Fitting a helical minibinder to NusG

How can one small protein satisfy a surface that is greasy in some places, polar in others and charged at its edges? This site on NusG, a transcription termination/antitermination protein from Bacillota, mixes aromatic rings, exposed backbone, arginines and a histidine. Covering such a surface displaces water, so any buried polar group needs a new partner.

The target sequence is: MSDAAKWYVVHTYSGYENKVASSIEKAVENRKLHDLITAVNIPVERVTEVKDGKTREIERKLFPGYVLVKMILTDESWYLVRNTRGCTGFVGPNSNKPLPLSDEEVLKMGVEKREIEINYQLGDSVRVIDGPLAGFIGVVDELEPEKNKVRVVVSMFGRETPVELELDQVETLGD

The starting binder, 67 residues forming two helices, is: SAEELYERHMSRLREVNERMKSYMERFEEMEERGEDPDELWEEFRETFEREEAELYGDFMAFIRALQ

All structures and binding effects here come from computation, not measurement. Each mutant is built on and compared with the baseline, the best design so far. Edits always refer to the binder, and because they come in groups, an outcome belongs to the whole group.

How does binding shift, if at all, with L13G+R45K+R64M? It is predicted to shift downward. In the baseline, L13 rests on target H11, R45 hydrogen-bonds to the backbone of target R82, and the backbone of R64 bonds to target K108. The mutant has no reliable pose to inspect, but glycine removes a side chain and tends to loosen helices, which may contribute.

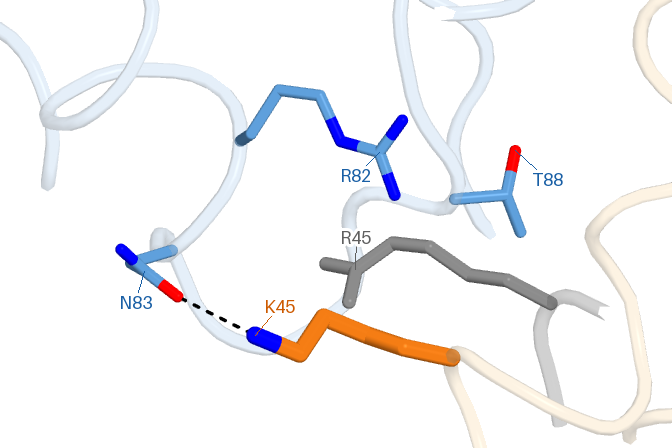
R45K is shown near target R82, N83 and T88, with the old side chain gray, the new one orange and target residues blue. In every panel, a dashed line is a polar contact in that particular model; the text follows the consensus of the predictions, so the two can differ.

Suppose Y6R+Y56W+F59K were present. Would the binder become poorer? Yes, the prediction is a poorer one, with no dependable placement. Y6 only grazes the target, but Y56 lies along target V91, G92 and P93, and F59 sits among target V9, F63, Y66 and M109. Putting a charged lysine into that greasy cluster is a plausible cost.

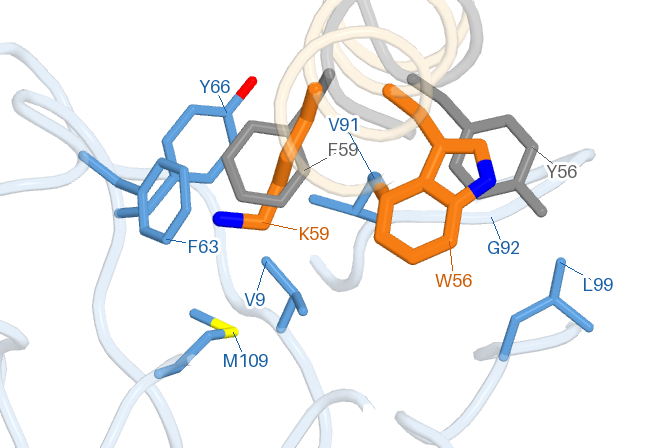
Y56W and F59K are shown with target V9, F63, Y66, V91, G92 and M109.

After Y6M+Y56L+I63Y, does binding go down? Yes, computed binding falls, and the pose is uncertain. Leucine gives up the flat ring at 56, while tyrosine may be too large where I63 fits against target F63, E105 and M109.

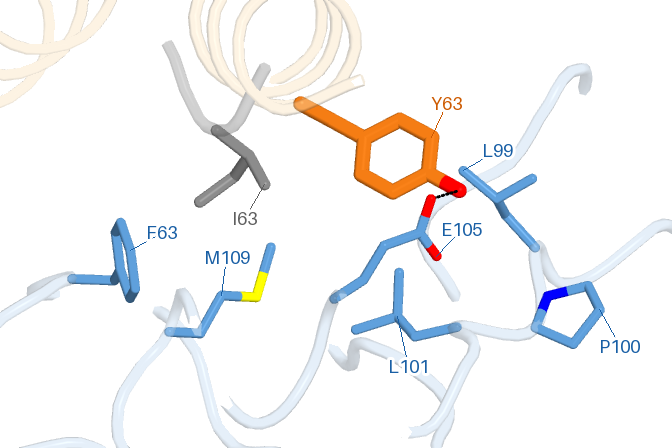
I63Y is shown with target F63, E105 and M109.

Would you keep H9W+M24V+F59L+I63V or drop it? Either way, predicted binding is about the same, so the baseline stays. W9 reaches target F63 but loses the hydrogen bond H9 made to target Y66. L59 still meets both rings while leaving target V9 and M109, and both valines retain their predecessors' partners. Smaller hydrophobic side chains seem tolerable at these positions.

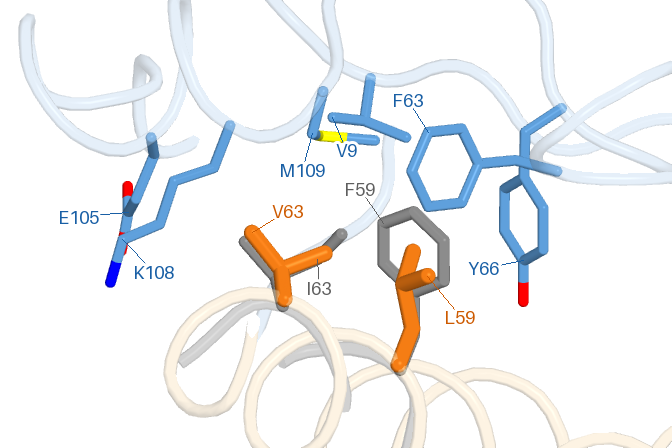
I63V and F59L are shown with target V9, F63, Y66, E105 and M109.

Should you expect H9W+L13D+N17Q to leave binding intact or change it? Expect a large change for the better, making this the new baseline. W9 lies against target F63 and Y66 and keeps the hydrogen bond to the latter. D13 hydrogen-bonds to target H11, which leucine merely touched. Where N17 just rested on target S14, the longer Q17 bonds to target H11 and the backbone of target T12 and S14. Since H9W also appeared in the previous, level mutant, the new polar pairings are a tempting explanation, though unproven.

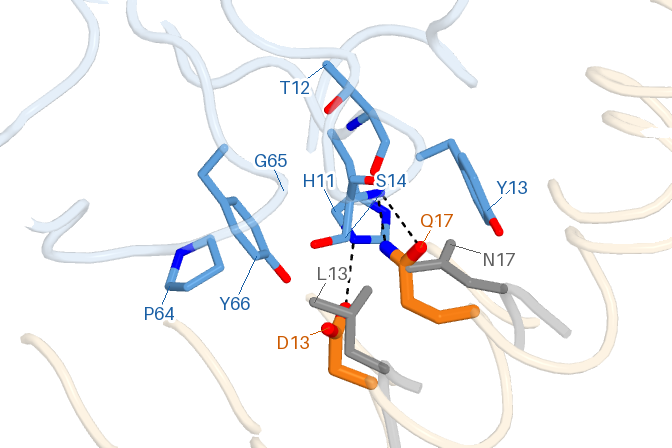
N17Q and L13D are shown with target H11, T12, Y13, S14 and Y66.

Which way does W9Y+A53Y+R64Y move binding? The prediction moves far downward, and no trustworthy pose emerges. The edits replace tryptophan's broad contact with target F63 and Y66, add bulk where A53 meets target P93, and remove the charge through which R64 now pairs with target E105. Any of these could matter.

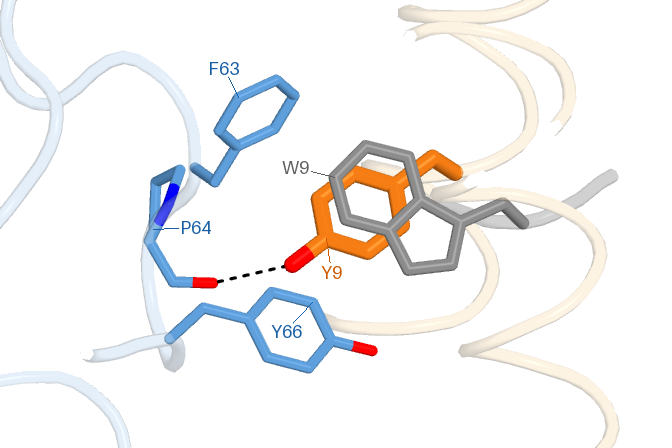
W9Y is shown with target F63, P64 and Y66.

Would K21V+F44W+F48K make a poorer binder? Yes, a much poorer one by prediction, with its placement unresolved. K21 only brushes target Y13, while F44 contacts target T88 and F48 skims it. These modest contacts hardly explain the loss; perhaps the phenylalanines also help hold the binder's helices together.

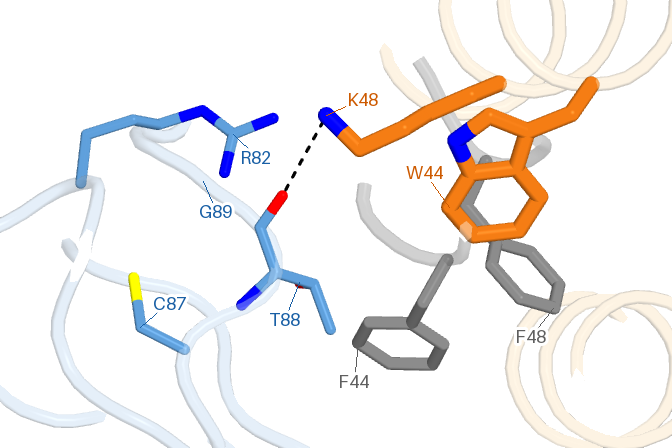
F48K and F44W are shown with target R82, C87, T88 and G89.

Does binding drop after F44N+L55S+R64Q? Yes, it is computed to drop steeply, again without a credible pose. F44 and L55, which cover target T88 and H11 respectively, become small and polar, probably leaving gaps. Glutamine also cannot reproduce the salt bridge from R64 to target E105.

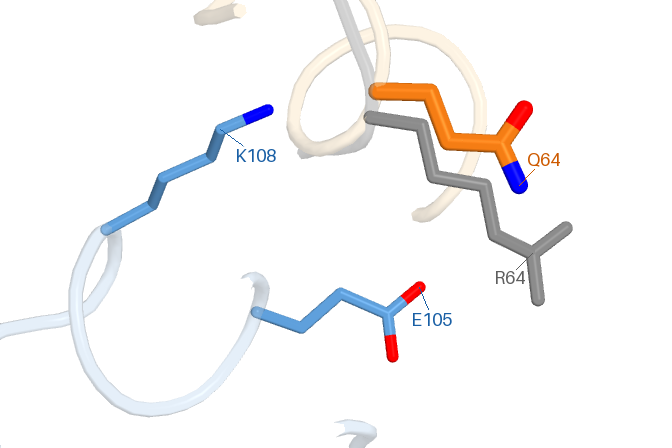
R64Q is shown with target E105 and K108.

Is Q17R+R45E+L66Q one to keep? Drop it, as predicted binding suffers badly and the model cannot settle on a pose. R45 and L66 normally contact target R82 and K108 respectively. At 17, arginine is longer than glutamine and its side chain only donates hydrogen bonds, so it may not fit the network around target H11.

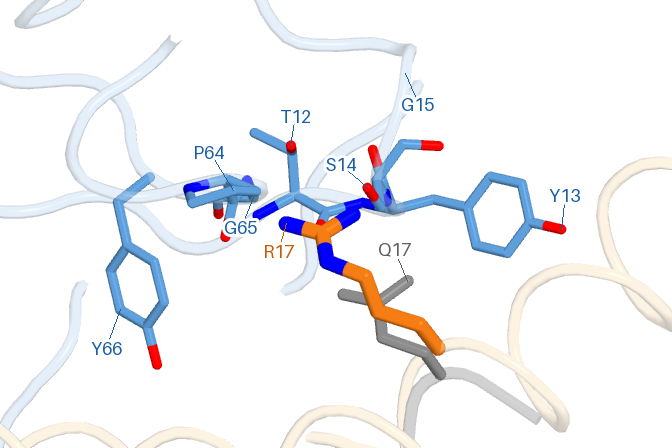
Q17R, with the mutant laid onto the earlier design's pose, is shown near target T12, Y13, S14 and G15.

Will M24I+D38I+R64I leave binding intact? No, the computed change is for the worse. I24 touches target Y13 and Y16 just as methionine did. The other isoleucines find no lasting partner, so the salt bridges from D38 to target R85 and from R64 to target E105 vanish, as does the one from E42 to target R82. Lost charge pairing is the likeliest cause.

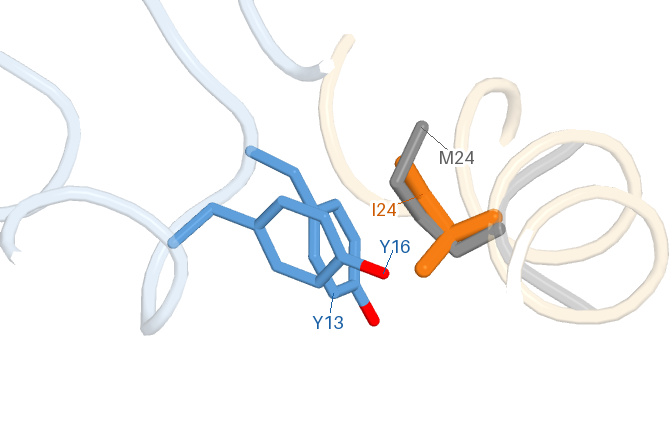
M24I is shown with target Y13 and Y16, with the old binder laid onto the new pose.

Where does binding go with M24V+R33N+E52L+R64H? It is predicted to go up, and this becomes the baseline. L52 gives up glutamate's hydrogen bonds to target H11 and T88 but still covers both and adds target G89, possibly sparing the cost of burying a charge. H64 swaps the salt bridge to target E105 for a hydrogen bond. V24 keeps its tyrosine neighbours, and position 33 has no stable target contact before or after. Elsewhere, D13 gains a bond to target Y66.

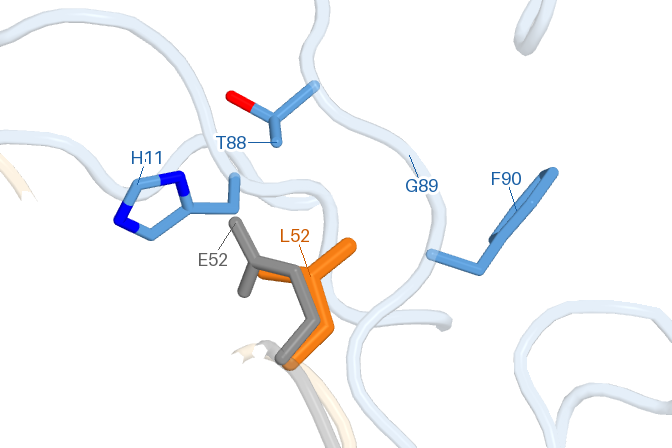
E52L is shown with target H11, T88, G89 and F90.

Suppose we add E28D+L52A+Y56W. Is the result a poorer binder? Yes, poorer in the model. The shorter D28 loses the hydrogen bond to target Y16, and A52 keeps target H11 but lets go of target T88 and G89. W56 covers the same stretch as tyrosine did, so reduced reach at 28 and 52 is the more visible explanation.

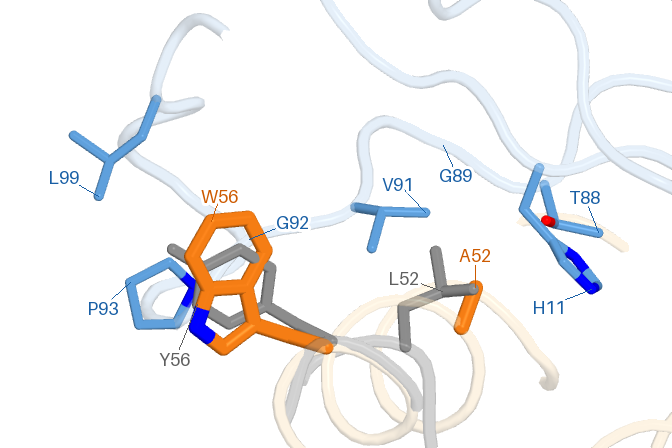
Y56W and L52A are shown with target H11, T88, G89, V91, G92 and P93.

With Q17K+D36N+I63Q, does binding fall? Yes, predicted binding falls a long way, leaving no convincing pose. Lysine cannot both donate and accept hydrogen bonds as Q17 can, asparagine cancels the charge pairing D36 with target R85, and glutamine brings a polar group beside target F63 and M109. Each could be a mismatch.

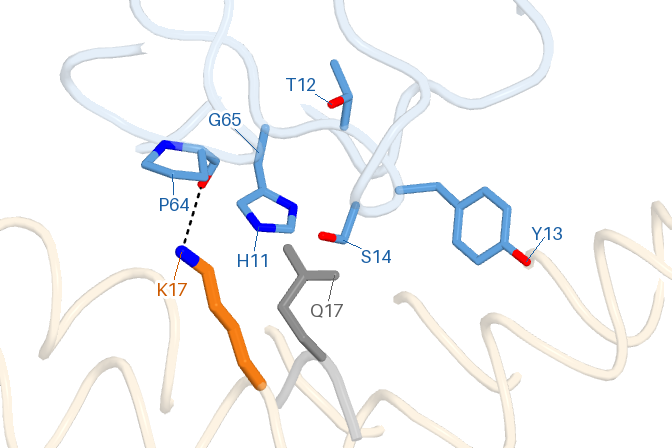
Q17K is shown with target H11, T12, Y13 and S14.

Would you keep Q17N+W41Y+E42R+R45E? Drop it; binding is predicted to suffer greatly. N17 still bonds to the backbone of target S14 but no longer to target H11 or T12, suggesting that length matters as well as the amide. Y41 only skims the target where W41 lay against target Y16, R85 and G86. E45 takes over the salt bridge to target R82 that R42 forfeits, but the bridges from D36 and D38 to target R85 disappear.

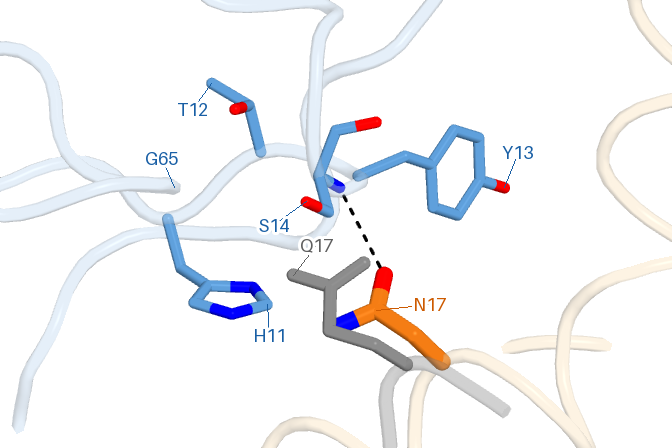
Q17N is shown with target H11, T12, Y13 and S14.

Should E31K+Y56H+M60K preserve binding or change it? The model changes it greatly for the worse. K60 turns methionine's contacts with target L101 and E105 into a salt bridge to the latter. However, H56 meets target H11 and V91 while abandoning target G92 and P93. K31 loses glutamate's faint contact with target R85, and D36 and D38 lose their bridges to it. An attractive new charge pair apparently cannot offset all this.

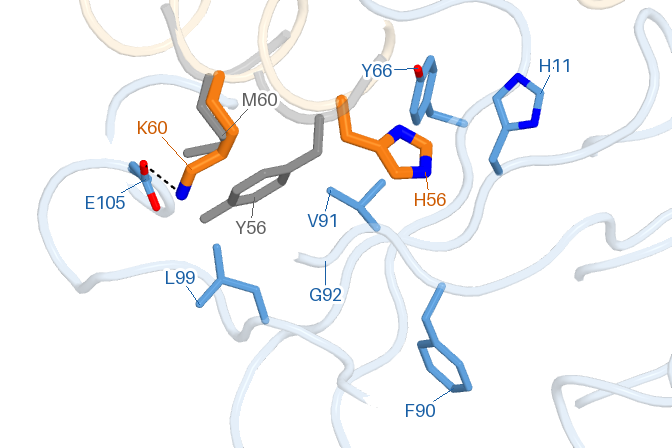
Y56H and M60K are shown with target H11, V91, G92 and E105.

How does binding respond to K21V+V24F+I63A? The computed shift is sharply downward. V21 settles against target Y13, and F24 adds target G86 to valine's partners. Yet A63 scarcely reaches target M109 and leaves target F63 and E105, while D36, P37 and D38 all lose target R85. The bulky ring may displace the binder's loop, and alanine may leave a hollow.

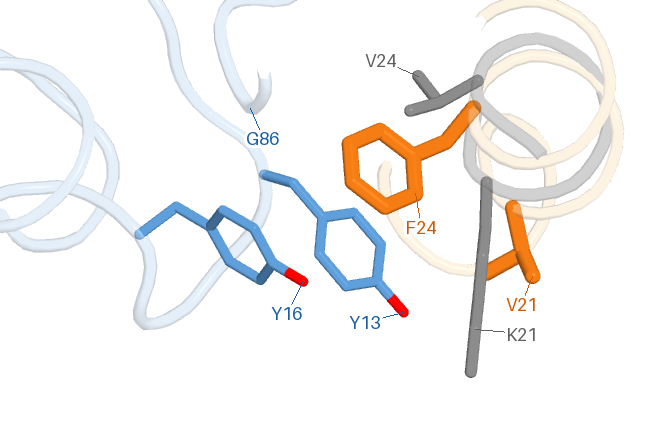
V24F and K21V are shown with target Y13, Y16 and G86, with the old binder laid onto the new pose.

Would Q17Y+D36F+P37L leave the binder poorer? Yes, far poorer by prediction. Y17 loses glutamine's hydrogen bonds and only grazes target S14. F36 touches target R85 but cannot pair with its charge, L37 loses proline's contact with it, and the bridge from D38 goes too. Hydrophobic bulk seems a poor substitute for these polar partners.

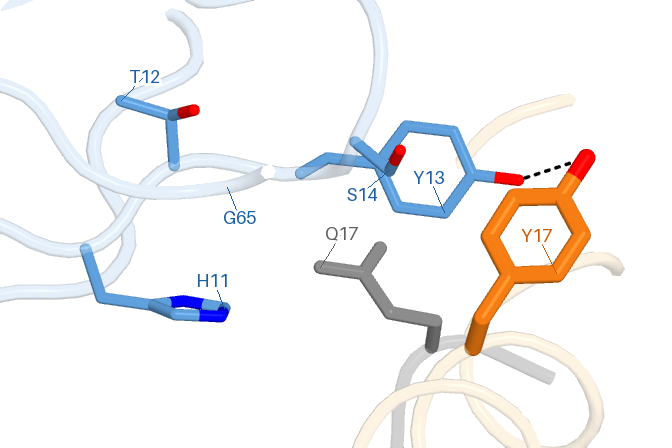
Q17Y is shown with target H11, T12, Y13 and S14.

Does F44I+F59L+I63V send binding down? No, predicted binding rises, and these edits are carried forward. Each side chain touches less: I44 only brushes target T88, L59 keeps target F63 and Y66 but leaves target V9 and M109, and V63 keeps target E105 and M109 but leaves target F63. Meanwhile W41 gains target C87, and R45 bonds to the backbone of target T84. The helices may seat better with smaller residues, but the contacts do not settle the reason.

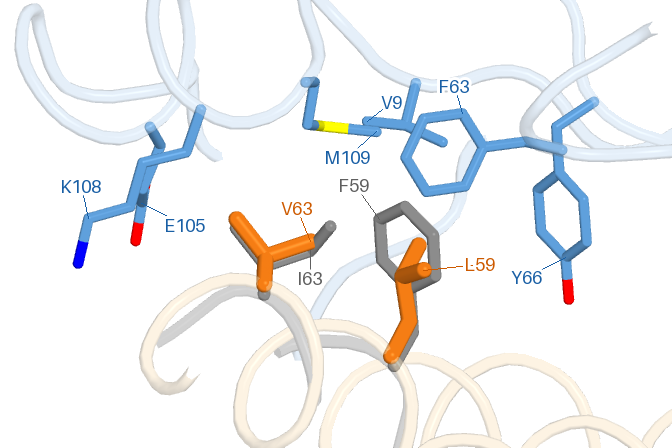
F59L and I63V are shown with target V9, F63, Y66, E105 and M109.

This mutant is the best overall, with a confidently modelled interface and far better predicted binding than the start. It carries H9W+L13D+N17Q, M24V+R33N+E52L+R64H and F44I+F59L+I63V.

Its sequence is: SAEELYERWMSRDREVQERMKSYVERFEEMEENGEDPDELWEEIRETFERELAELYGDLMAFVHALQ

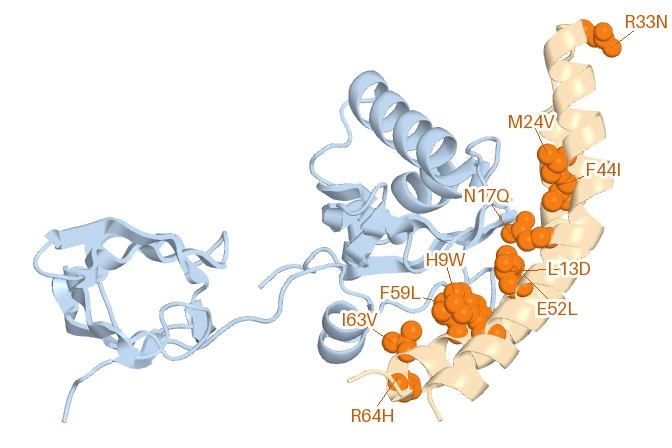
The whole final complex is shown with the target pale blue, the binder pale orange and side chains that differ from the start as orange spheres.

So what does this target want? Bearing in mind that no edit was tested alone, the predictions favor precise polar partners around target H11: aspartate at binder position 13 and glutamine at 17, whose every replacement came in a much poorer mutant. They favor acidic residues at 36, 38 and 42 facing target R85 and R82, and side chains able to hydrogen-bond at 28 and 64, facing target Y16 and E105.

Around these, the predictions favor tryptophan at 9 against target F63 and Y66, tryptophan at 41 beside target R85, and tyrosine at 56 along target V91 to P93. Moderate hydrophobic side chains suit the rest: valine at 24 and 63, isoleucine at 44, and leucine at 52 and 59. They argue against putting charge into the greasy cluster, stripping the acids near target R85, crowding 24 or 63 with a ring, and cutting 52 or 63 down to alanine.